# Side-chain swaps in a minibinder against a cupin type-2 domain-containing protein

The target was a cupin type-2 domain-containing protein from Gemmatimonadaceae.

Target sequence: MFVTPLVAGPDSGTDASIRRFRTRVRVRGDASGNAASVLEHALAPGCVAMPVHRHDACEVLHVLEGALWLWLDGAEQRLAAGSSVVIPPGARHTFWVDVDAPAPARVLAVVAPGGMERYYEDVAAHVPRDAGRGPDMDGVLAACARHGVEPDMMSLYDLIARHGLSLA

Starting binder sequence: MTDIEIVEKMKKVSNGNPEDQHKAGRLWLDLKELGEPGYDNLSPEKKKKYEKIYKELMKLLEELEKR

Backbone model:
Amino acid sequence: MFVTPLVAGPDSGTDASIRRFRTRVRVRGDASGNAASVLEHALAPGCVAMPVHRHDACEVLHVLEGALWLWLDGAEQRLAAGSSVVIPPGARHTFWVDVDAPAPARVLAVVAPGGMERYYEDVAAHVPRDAGRGPDMDGVLAACARHGVEPDMMSLYDLIARHGLSLA
Amino acid sequence: MTDIEIVEKMKKVSNGNPEDQHKAGRLWLDLKELGEPGYDNLSPEKKKKYEKIYKELMKLLEELEKR
């Protein structure tokens, strides 16, 4: 199997956004021979991306702009632009942008092995684009199971209530 | 009840059951979305809808507590 060199410009990639949790797929898993996927997220002030969750793939986050709050295995910490974090396989994590943040955060996610973009695409199919309808939660949970993503739904409600957040 | 009080109640009465957490969570998220402008800023029709969902959530929490 050949992996062809790829040079992708800053505006390249495809959309896998889930409403206000903006996601662009910069490098798909199959483009790297399943070595990694590269995703870029943007998240508005006051938004939480998803519930605390875990998966077998290792994830590295690098904050490109703004600041990100990270929940990782029970600890909450603020990551300024330029910060990097390793989320080991199986570690429980999520992130949000503080309600009082002056600007959105942009973050790069490198996930190894590749293929996590398919999870985002699958979940997006179960979340209506307009805010007036709730998500198909049975479909979202089934998508999580298909992709080996284990969510803690109560954590989402807790974070929203405790930090005054909105679900993306 | 405040959002924190509601979520703490949800945790207590669901007792770790994912289906009950999901049910209560859906109602609460609907309230959060509907109430984003602030309850006092809602039209009368939206206030009635908000109150209906709130009552449904409270009823569900009471039912779960009795288990």

Every structure and binding effect described here was predicted by computer, and none was measured.

## p.Asp3Gly

Swapping Asp3 for glycine in the binder's first helix made the modelled interaction much weaker than that of the starting design, which served as the baseline. Aspartate had rested against target Ala161, whereas glycine hardly reached it. Binder Lys32 picked up contacts with target Ile160 and the Leu165 backbone, but these evidently did not compensate. Lost packing and glycine's poor helix propensity may both have contributed.

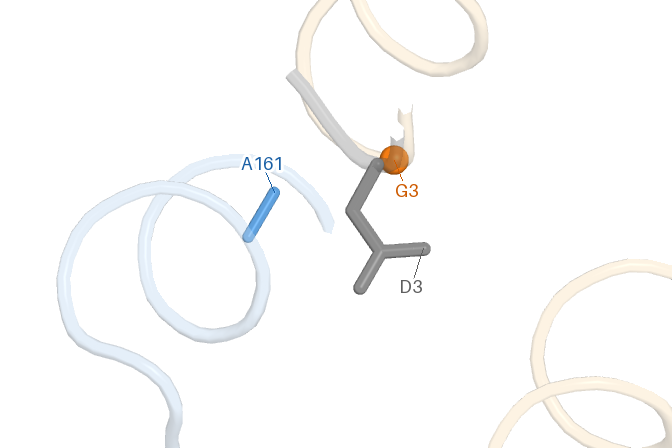
The p.Asp3Gly swap beside target Ala161, with the old side chain in gray, the new residue in orange and the target in blue. Only one of the repeated predictions is pictured each time, with dashes for its possible hydrogen bonds; some don't hold up in repeat predictions, and the text doesn't count them.

## p.Val7Tyr

Tyrosine in place of binder Val7 was strongly disfavored by the calculation. From the first helix, valine had nestled against target Tyr157, Asp158 and Ala161. The mutant could not be placed reliably on the target, so it offered no contacts to compare. The ring was plausibly too large for the space that valine filled.

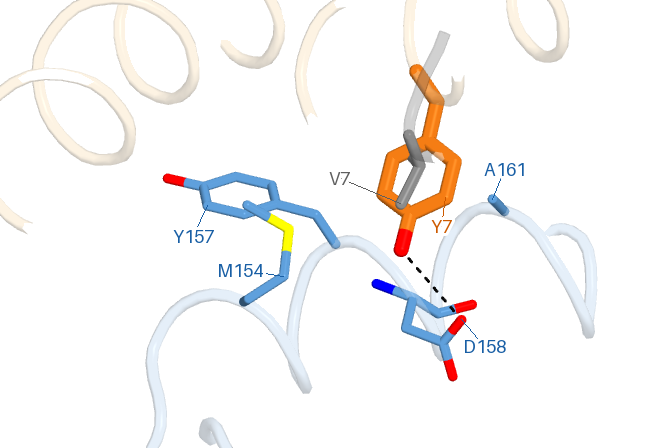
The p.Val7Tyr swap with target Met154, Tyr157, Asp158 and Ala161.

## p.Val7Asn

Asparagine at the same binder position was predicted to destabilize the complex severely. Valine's fit against target Tyr157, Asp158 and Ala161 gave way to an uncertain binding mode. Asparagine is close to valine in size, so polarity was the likelier problem, since burying an amide is costly without hydrogen-bond partners.

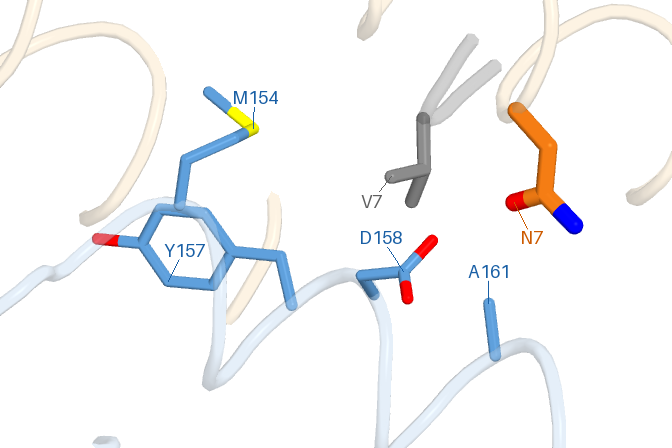
The p.Val7Asn mutant overlaid on the baseline pose, near target Met154, Tyr157, Asp158 and Ala161.

## p.Lys11Leu

The mutant with leucine replacing Lys11 in the binder's first helix was far inferior by the score. Lysine had lain against target Met154 and Asp158 and formed a salt bridge with the latter. With leucine, no dependable arrangement of the complex emerged. Leucine offers hydrocarbon but cannot pair with a carboxylate, which suggested that lysine's charge or reach mattered.

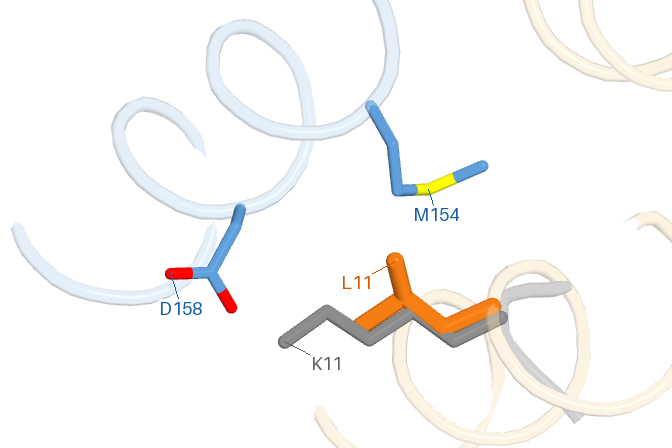
The p.Lys11Leu mutant overlaid on the baseline pose, beside target Met154 and Asp158.

## p.Val7Ala

Trimming binder Val7 to alanine left the modelled interaction far weaker. The binder's placement became uncertain, and a single methyl group probably could not cover target Tyr157, Asp158 and Ala161 as valine had. With larger, polar and smaller replacements all disfavored, the site appeared to need a nonpolar side chain of about valine's size.

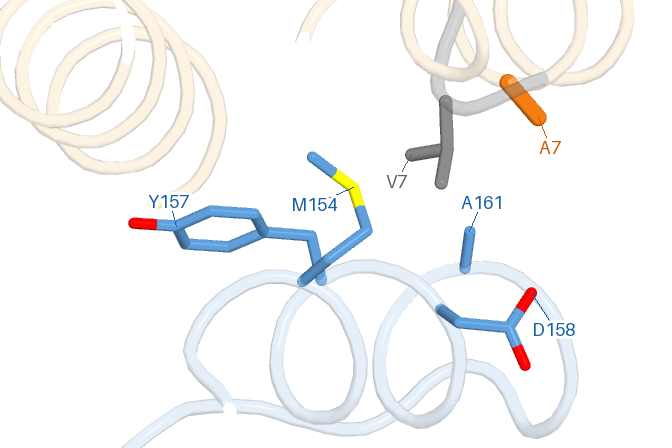
The p.Val7Ala mutant overlaid on the baseline pose, with target Met154, Tyr157, Asp158 and Ala161.

## p.Glu8Asp

Shortening Glu8 to aspartate in the binder's first helix made no appreciable difference to the prediction, and the baseline was kept. Both side chains sat close to target Asp158, negative charge beside negative charge. Any repulsion between the two positions presumably survived the swap.

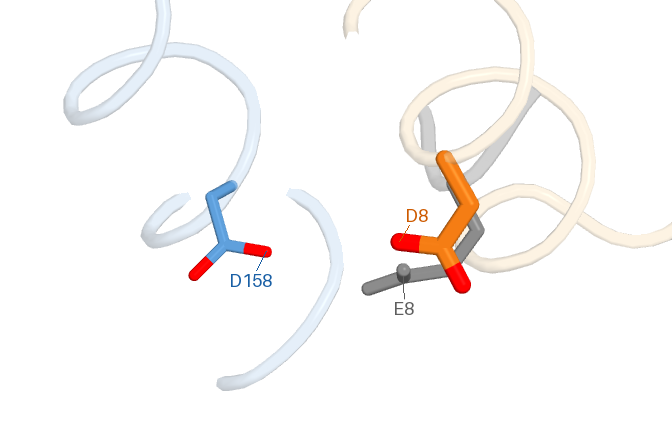
The p.Glu8Asp swap next to target Asp158.

## p.Lys32Met

Methionine for Lys32, in the binder's second helix, was disfavored by the calculation. Lysine had only grazed target Ile160, while methionine settled properly against it. That looked like a sensible hydrophobic pairing, so the contacts did not explain the result. Losing the positive charge may have cost more than the packing returned.

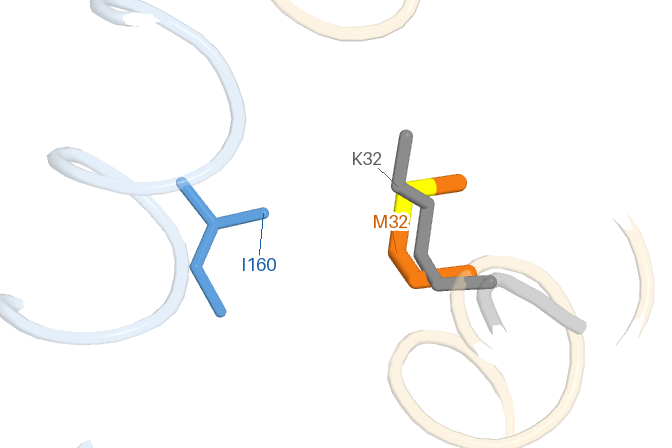
The p.Lys32Met swap beside target Ile160.

## p.His22Lys

Replacing binder His22 with lysine left predicted binding about where it was, and the swap was not adopted. From the second helix, histidine had touched target Met137 and hydrogen-bonded to Asp138. Lysine traded both for a salt bridge with Asp138. Elsewhere, binder Arg26 gained a hydrogen bond to the target's Pro135 backbone, and binder Lys32 met target Ile160. The gains and losses seemed to cancel.

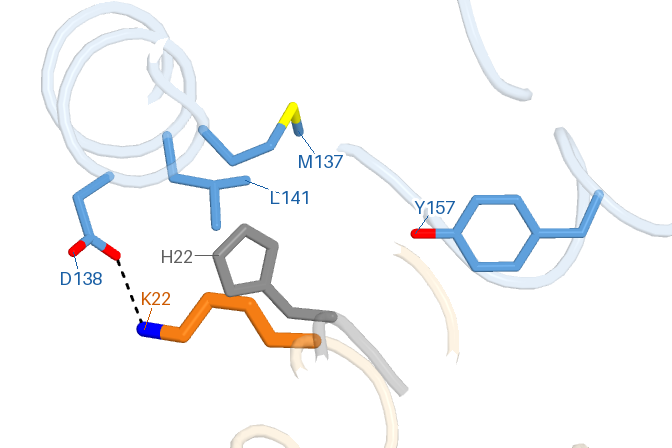
The p.His22Lys swap among target Met137, Asp138, Leu141 and Tyr157.

## p.Asp3Leu

Leucine in place of binder Asp3 was predicted to destabilize the complex. Although more hydrophobic, it lost aspartate's contact with target Ala161 and found no lasting partner. Binder Met10 also came away from target Tyr157, while binder Lys32 gained contacts with target Ile160 and the Leu165 backbone. Both swaps at position 3 had loosened the Ala161 contact, suggesting that aspartate helped seat this end of the helix.

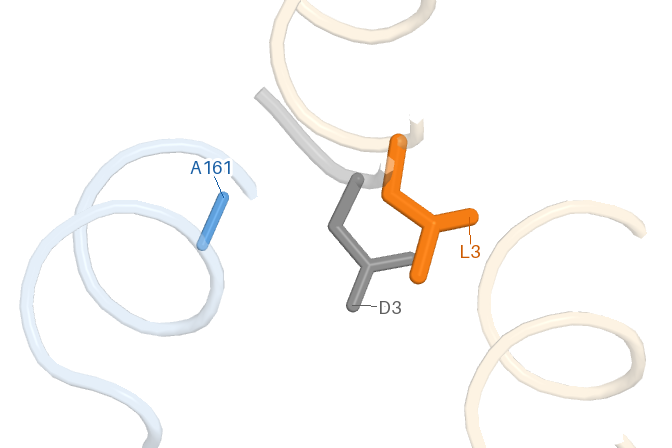
The p.Asp3Leu swap near target Ala161.

## p.Trp28Phe

Changing Trp28 to phenylalanine in the binder's second helix made the modelled interaction stronger, and this mutant became the baseline. Tryptophan had contacted target Tyr157, Ile160 and Ala161. Phenylalanine kept the first two, and binder Lys32 came to rest against Ile160 as well.

The smaller ring may have fitted more comfortably against the target helix, despite touching less of it. The Lys32 contact was unlikely to be the whole explanation, because it had also appeared in mutants that brought no gain.

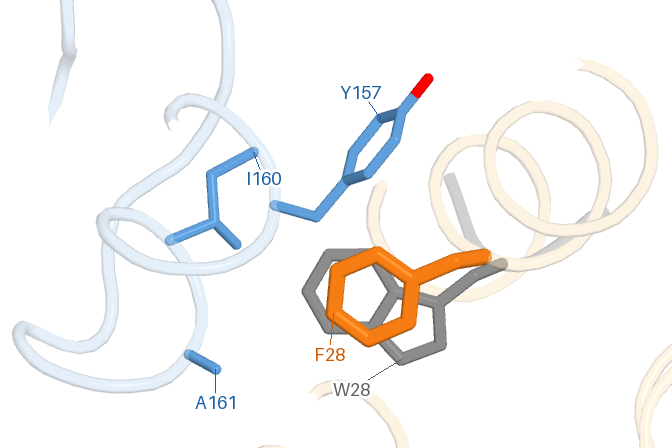
The p.Trp28Phe swap with target Tyr157, Ile160 and Ala161.

## p.Gly25Leu

On the baseline carrying Phe28, leucine at binder Gly25 was heavily disfavored by the calculation. This second-helix glycine had made only glancing contact with target Tyr157, and the mutant yielded no trustworthy model of the complex. Having no side chain probably let the helix approach the target closely, leaving too little room for leucine.

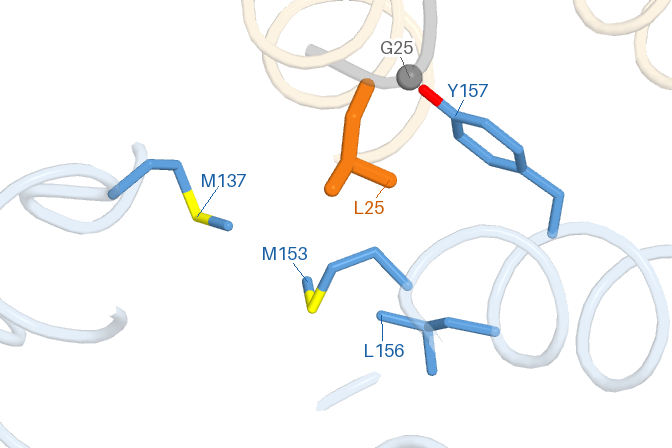
The p.Gly25Leu swap among target Met137, Met153, Leu156 and Tyr157.

## p.Glu33Trp

Tryptophan in place of Glu33, in the binder's second helix, was predicted to stabilize the complex and was carried forward with Phe28. Glutamate had formed a salt bridge with target Arg19. Tryptophan instead spread across the target's loop residues Ile18, Arg19, Val127, Gly134, Pro135 and Leu167, and made a backbone hydrogen bond to Arg19.

Nearby, binder Arg26 gained a salt bridge with target Asp138, binder Leu29 reached target Met137, and binder Asp30 hydrogen-bonded to the target's Gly134 backbone. Binder Lys11 lost its packing against target Asp158 but kept the salt bridge. The broad indole ring probably anchored the helix against a largely nonpolar patch that glutamate could not exploit.

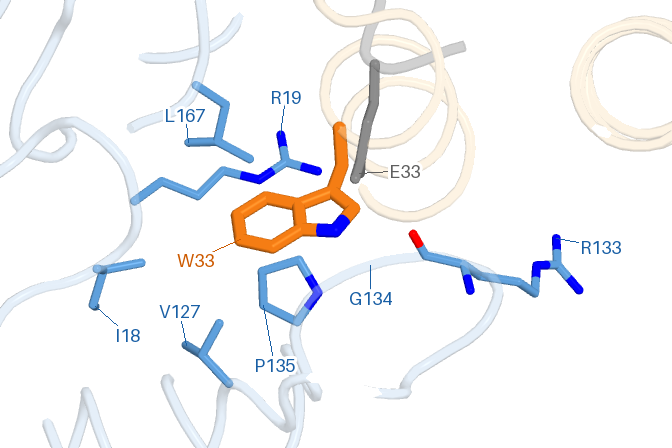
The p.Glu33Trp swap with target Ile18, Arg19, Val127, Arg133, Gly134, Pro135 and Leu167.

## p.Glu56Gln

With glutamine replacing Glu56 in the binder's third helix, the mutant was inferior by the score to the new baseline. Glutamate had paired with target Arg133, whereas the neutral amide made no persistent target contact. Binder Asp30 also lost its salt bridge to Arg133, and binder Leu29 and Trp33 let go of target Leu167 and Ile18, respectively. Binder Lys11 regained its packing against target Asp158. The negative charge seemed to help hold the Arg133 loop in place.

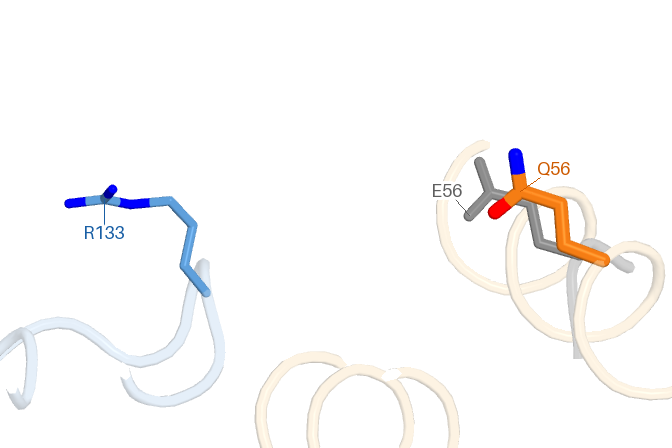
The p.Glu56Gln swap beside target Arg133.

## p.Gln21Ile

The calculation was indifferent to isoleucine at Gln21 in the binder's second helix, so glutamine stayed. Either residue leaned against target Met154. Binder Trp33 lost its packing with target Ile18 and Leu167 and its hydrogen bond to Arg19, but gained one to the Leu167 backbone. Binder Glu36 formed a salt bridge with target Arg19, and binder Lys11 drew against target Asp158. The rearrangement apparently amounted to an even trade.

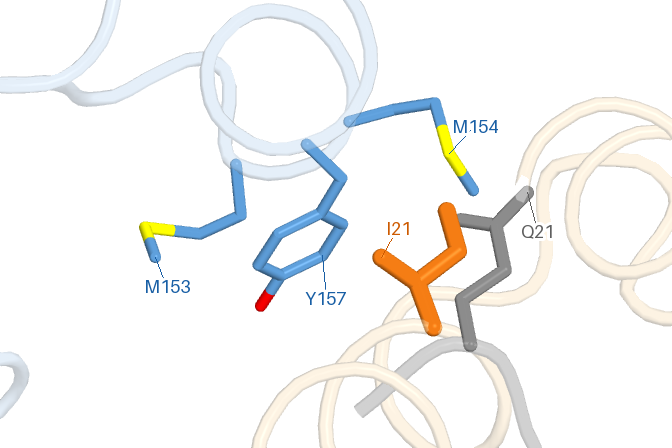
The p.Gln21Ile swap near target Met153, Met154 and Tyr157.

## p.Glu56Asp

The modelled interaction got weaker when binder Glu56 became aspartate. The charge was retained, but the shorter side chain no longer held target Arg133. Binder Asp30 and Ile53 also lost their contacts with that arginine, and binder Glu36 exchanged its hydrogen bond to target Ser166 for contact with target Arg20. Taken with the glutamine mutant, this implied that position 56 needed both charge and length.

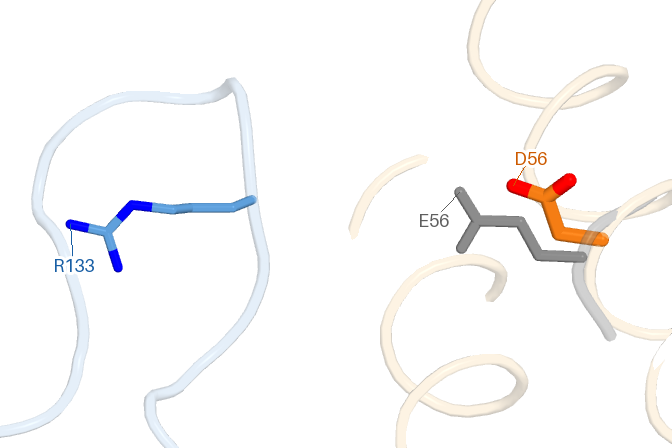
The p.Glu56Asp swap next to target Arg133.

## p.Arg26Phe

Phenylalanine for Arg26, in the binder's second helix, was roughly level with the baseline by the score and was not kept. Arginine's salt bridge with target Asp138 gave way to hydrophobic contact with target Met137 and Leu141. Binder His22 lost its hydrogen bond to Asp138 too. This part of the target presents both charged and nonpolar groups, and the new packing may have offset the missing polar bonds.

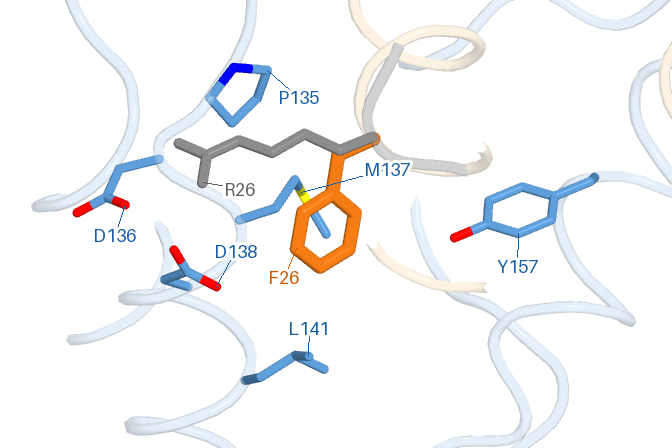
The p.Arg26Phe swap with target Pro135, Asp136, Met137, Asp138, Leu141 and Tyr157.

## p.Phe28Leu

Swapping binder Phe28 for leucine was predicted to destabilize the complex greatly. Leucine still touched target Tyr157 but lost Ile160. Farther along the binder, Trp33 parted from target Leu167 and the loop residue Glu36 lost its hydrogen bond to target Ser166. Of the three residues seen at position 28, phenylalanine seemed to suit the site most closely, with a ring that spanned Tyr157 and Ile160 without tryptophan's bulk.

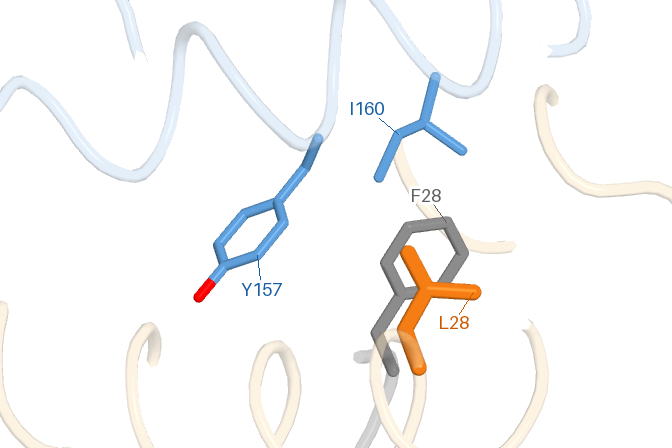
The p.Phe28Leu swap beside target Tyr157 and Ile160.

## p.Ile53Val

Valine in place of Ile53, in the binder's third helix, left the modelled interaction essentially unchanged, and the baseline stood. Both branched side chains lay against target Arg133, so isoleucine's extra carbon appeared dispensable. Binder Asp30 lost its hydrogen bond to the target's Gly134 backbone without an evident penalty.

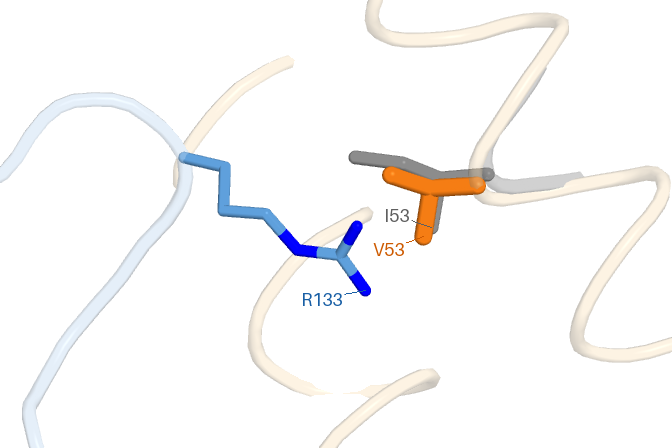
The p.Ile53Val swap near target Arg133.

## The final design: p.Trp28Phe + p.Glu33Trp

The best design overall carried p.Trp28Phe + p.Glu33Trp. It was far superior to the starting binder by the score, and its interface was predicted with confidence.

Final binder sequence: MTDIEIVEKMKKVSNGNPEDQHKAGRLFLDLKWLGEPGYDNLSPEKKKKYEKIYKELMKLLEELEKR

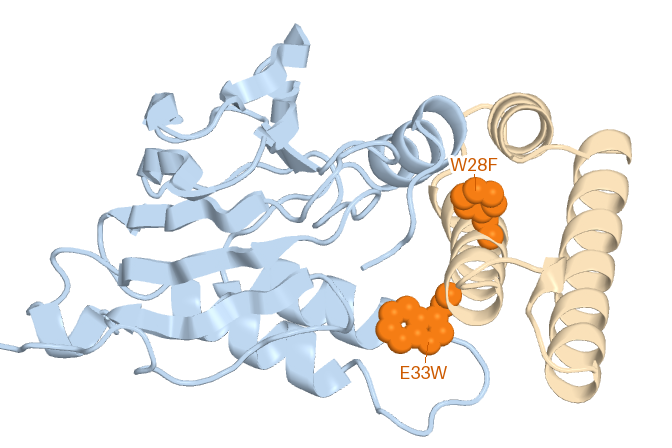
The whole final complex, with the target in pale blue, the binder in pale orange and the side chains from p.Trp28Phe + p.Glu33Trp as orange spheres.

## What the predictions favored against this target

Against the target helix bearing Tyr157, Asp158, Ile160 and Ala161, the predictions favored closely fitted binder side chains: a small branched valine at 7, a single aromatic ring at 28 and a lysine at 11 to pair with Asp158. Binder Asp3, Gly25 and Lys32 were each preferred to the replacements tried.

At the target's loops, they favored a broad tryptophan at binder position 33, covering the patch around Val127, Pro135 and Leu167. They also favored a full-length glutamate at 56, which shared target Arg133 with binder Asp30. Binder positions 8, 21, 22, 26 and 53 each tolerated the one alternative tested, without a predicted gain.

The binder swaps to avoid, by these calculations, were above all a larger, smaller or polar residue at 7, glycine at 3, and leucine at 11, 25 or 28. Leucine at 3, methionine at 32 and a neutral or shorter side chain at 56 carried smaller but clear penalties. Added hydrophobicity was no general remedy, and appeared to help only where the side chain matched the shape of the target surface.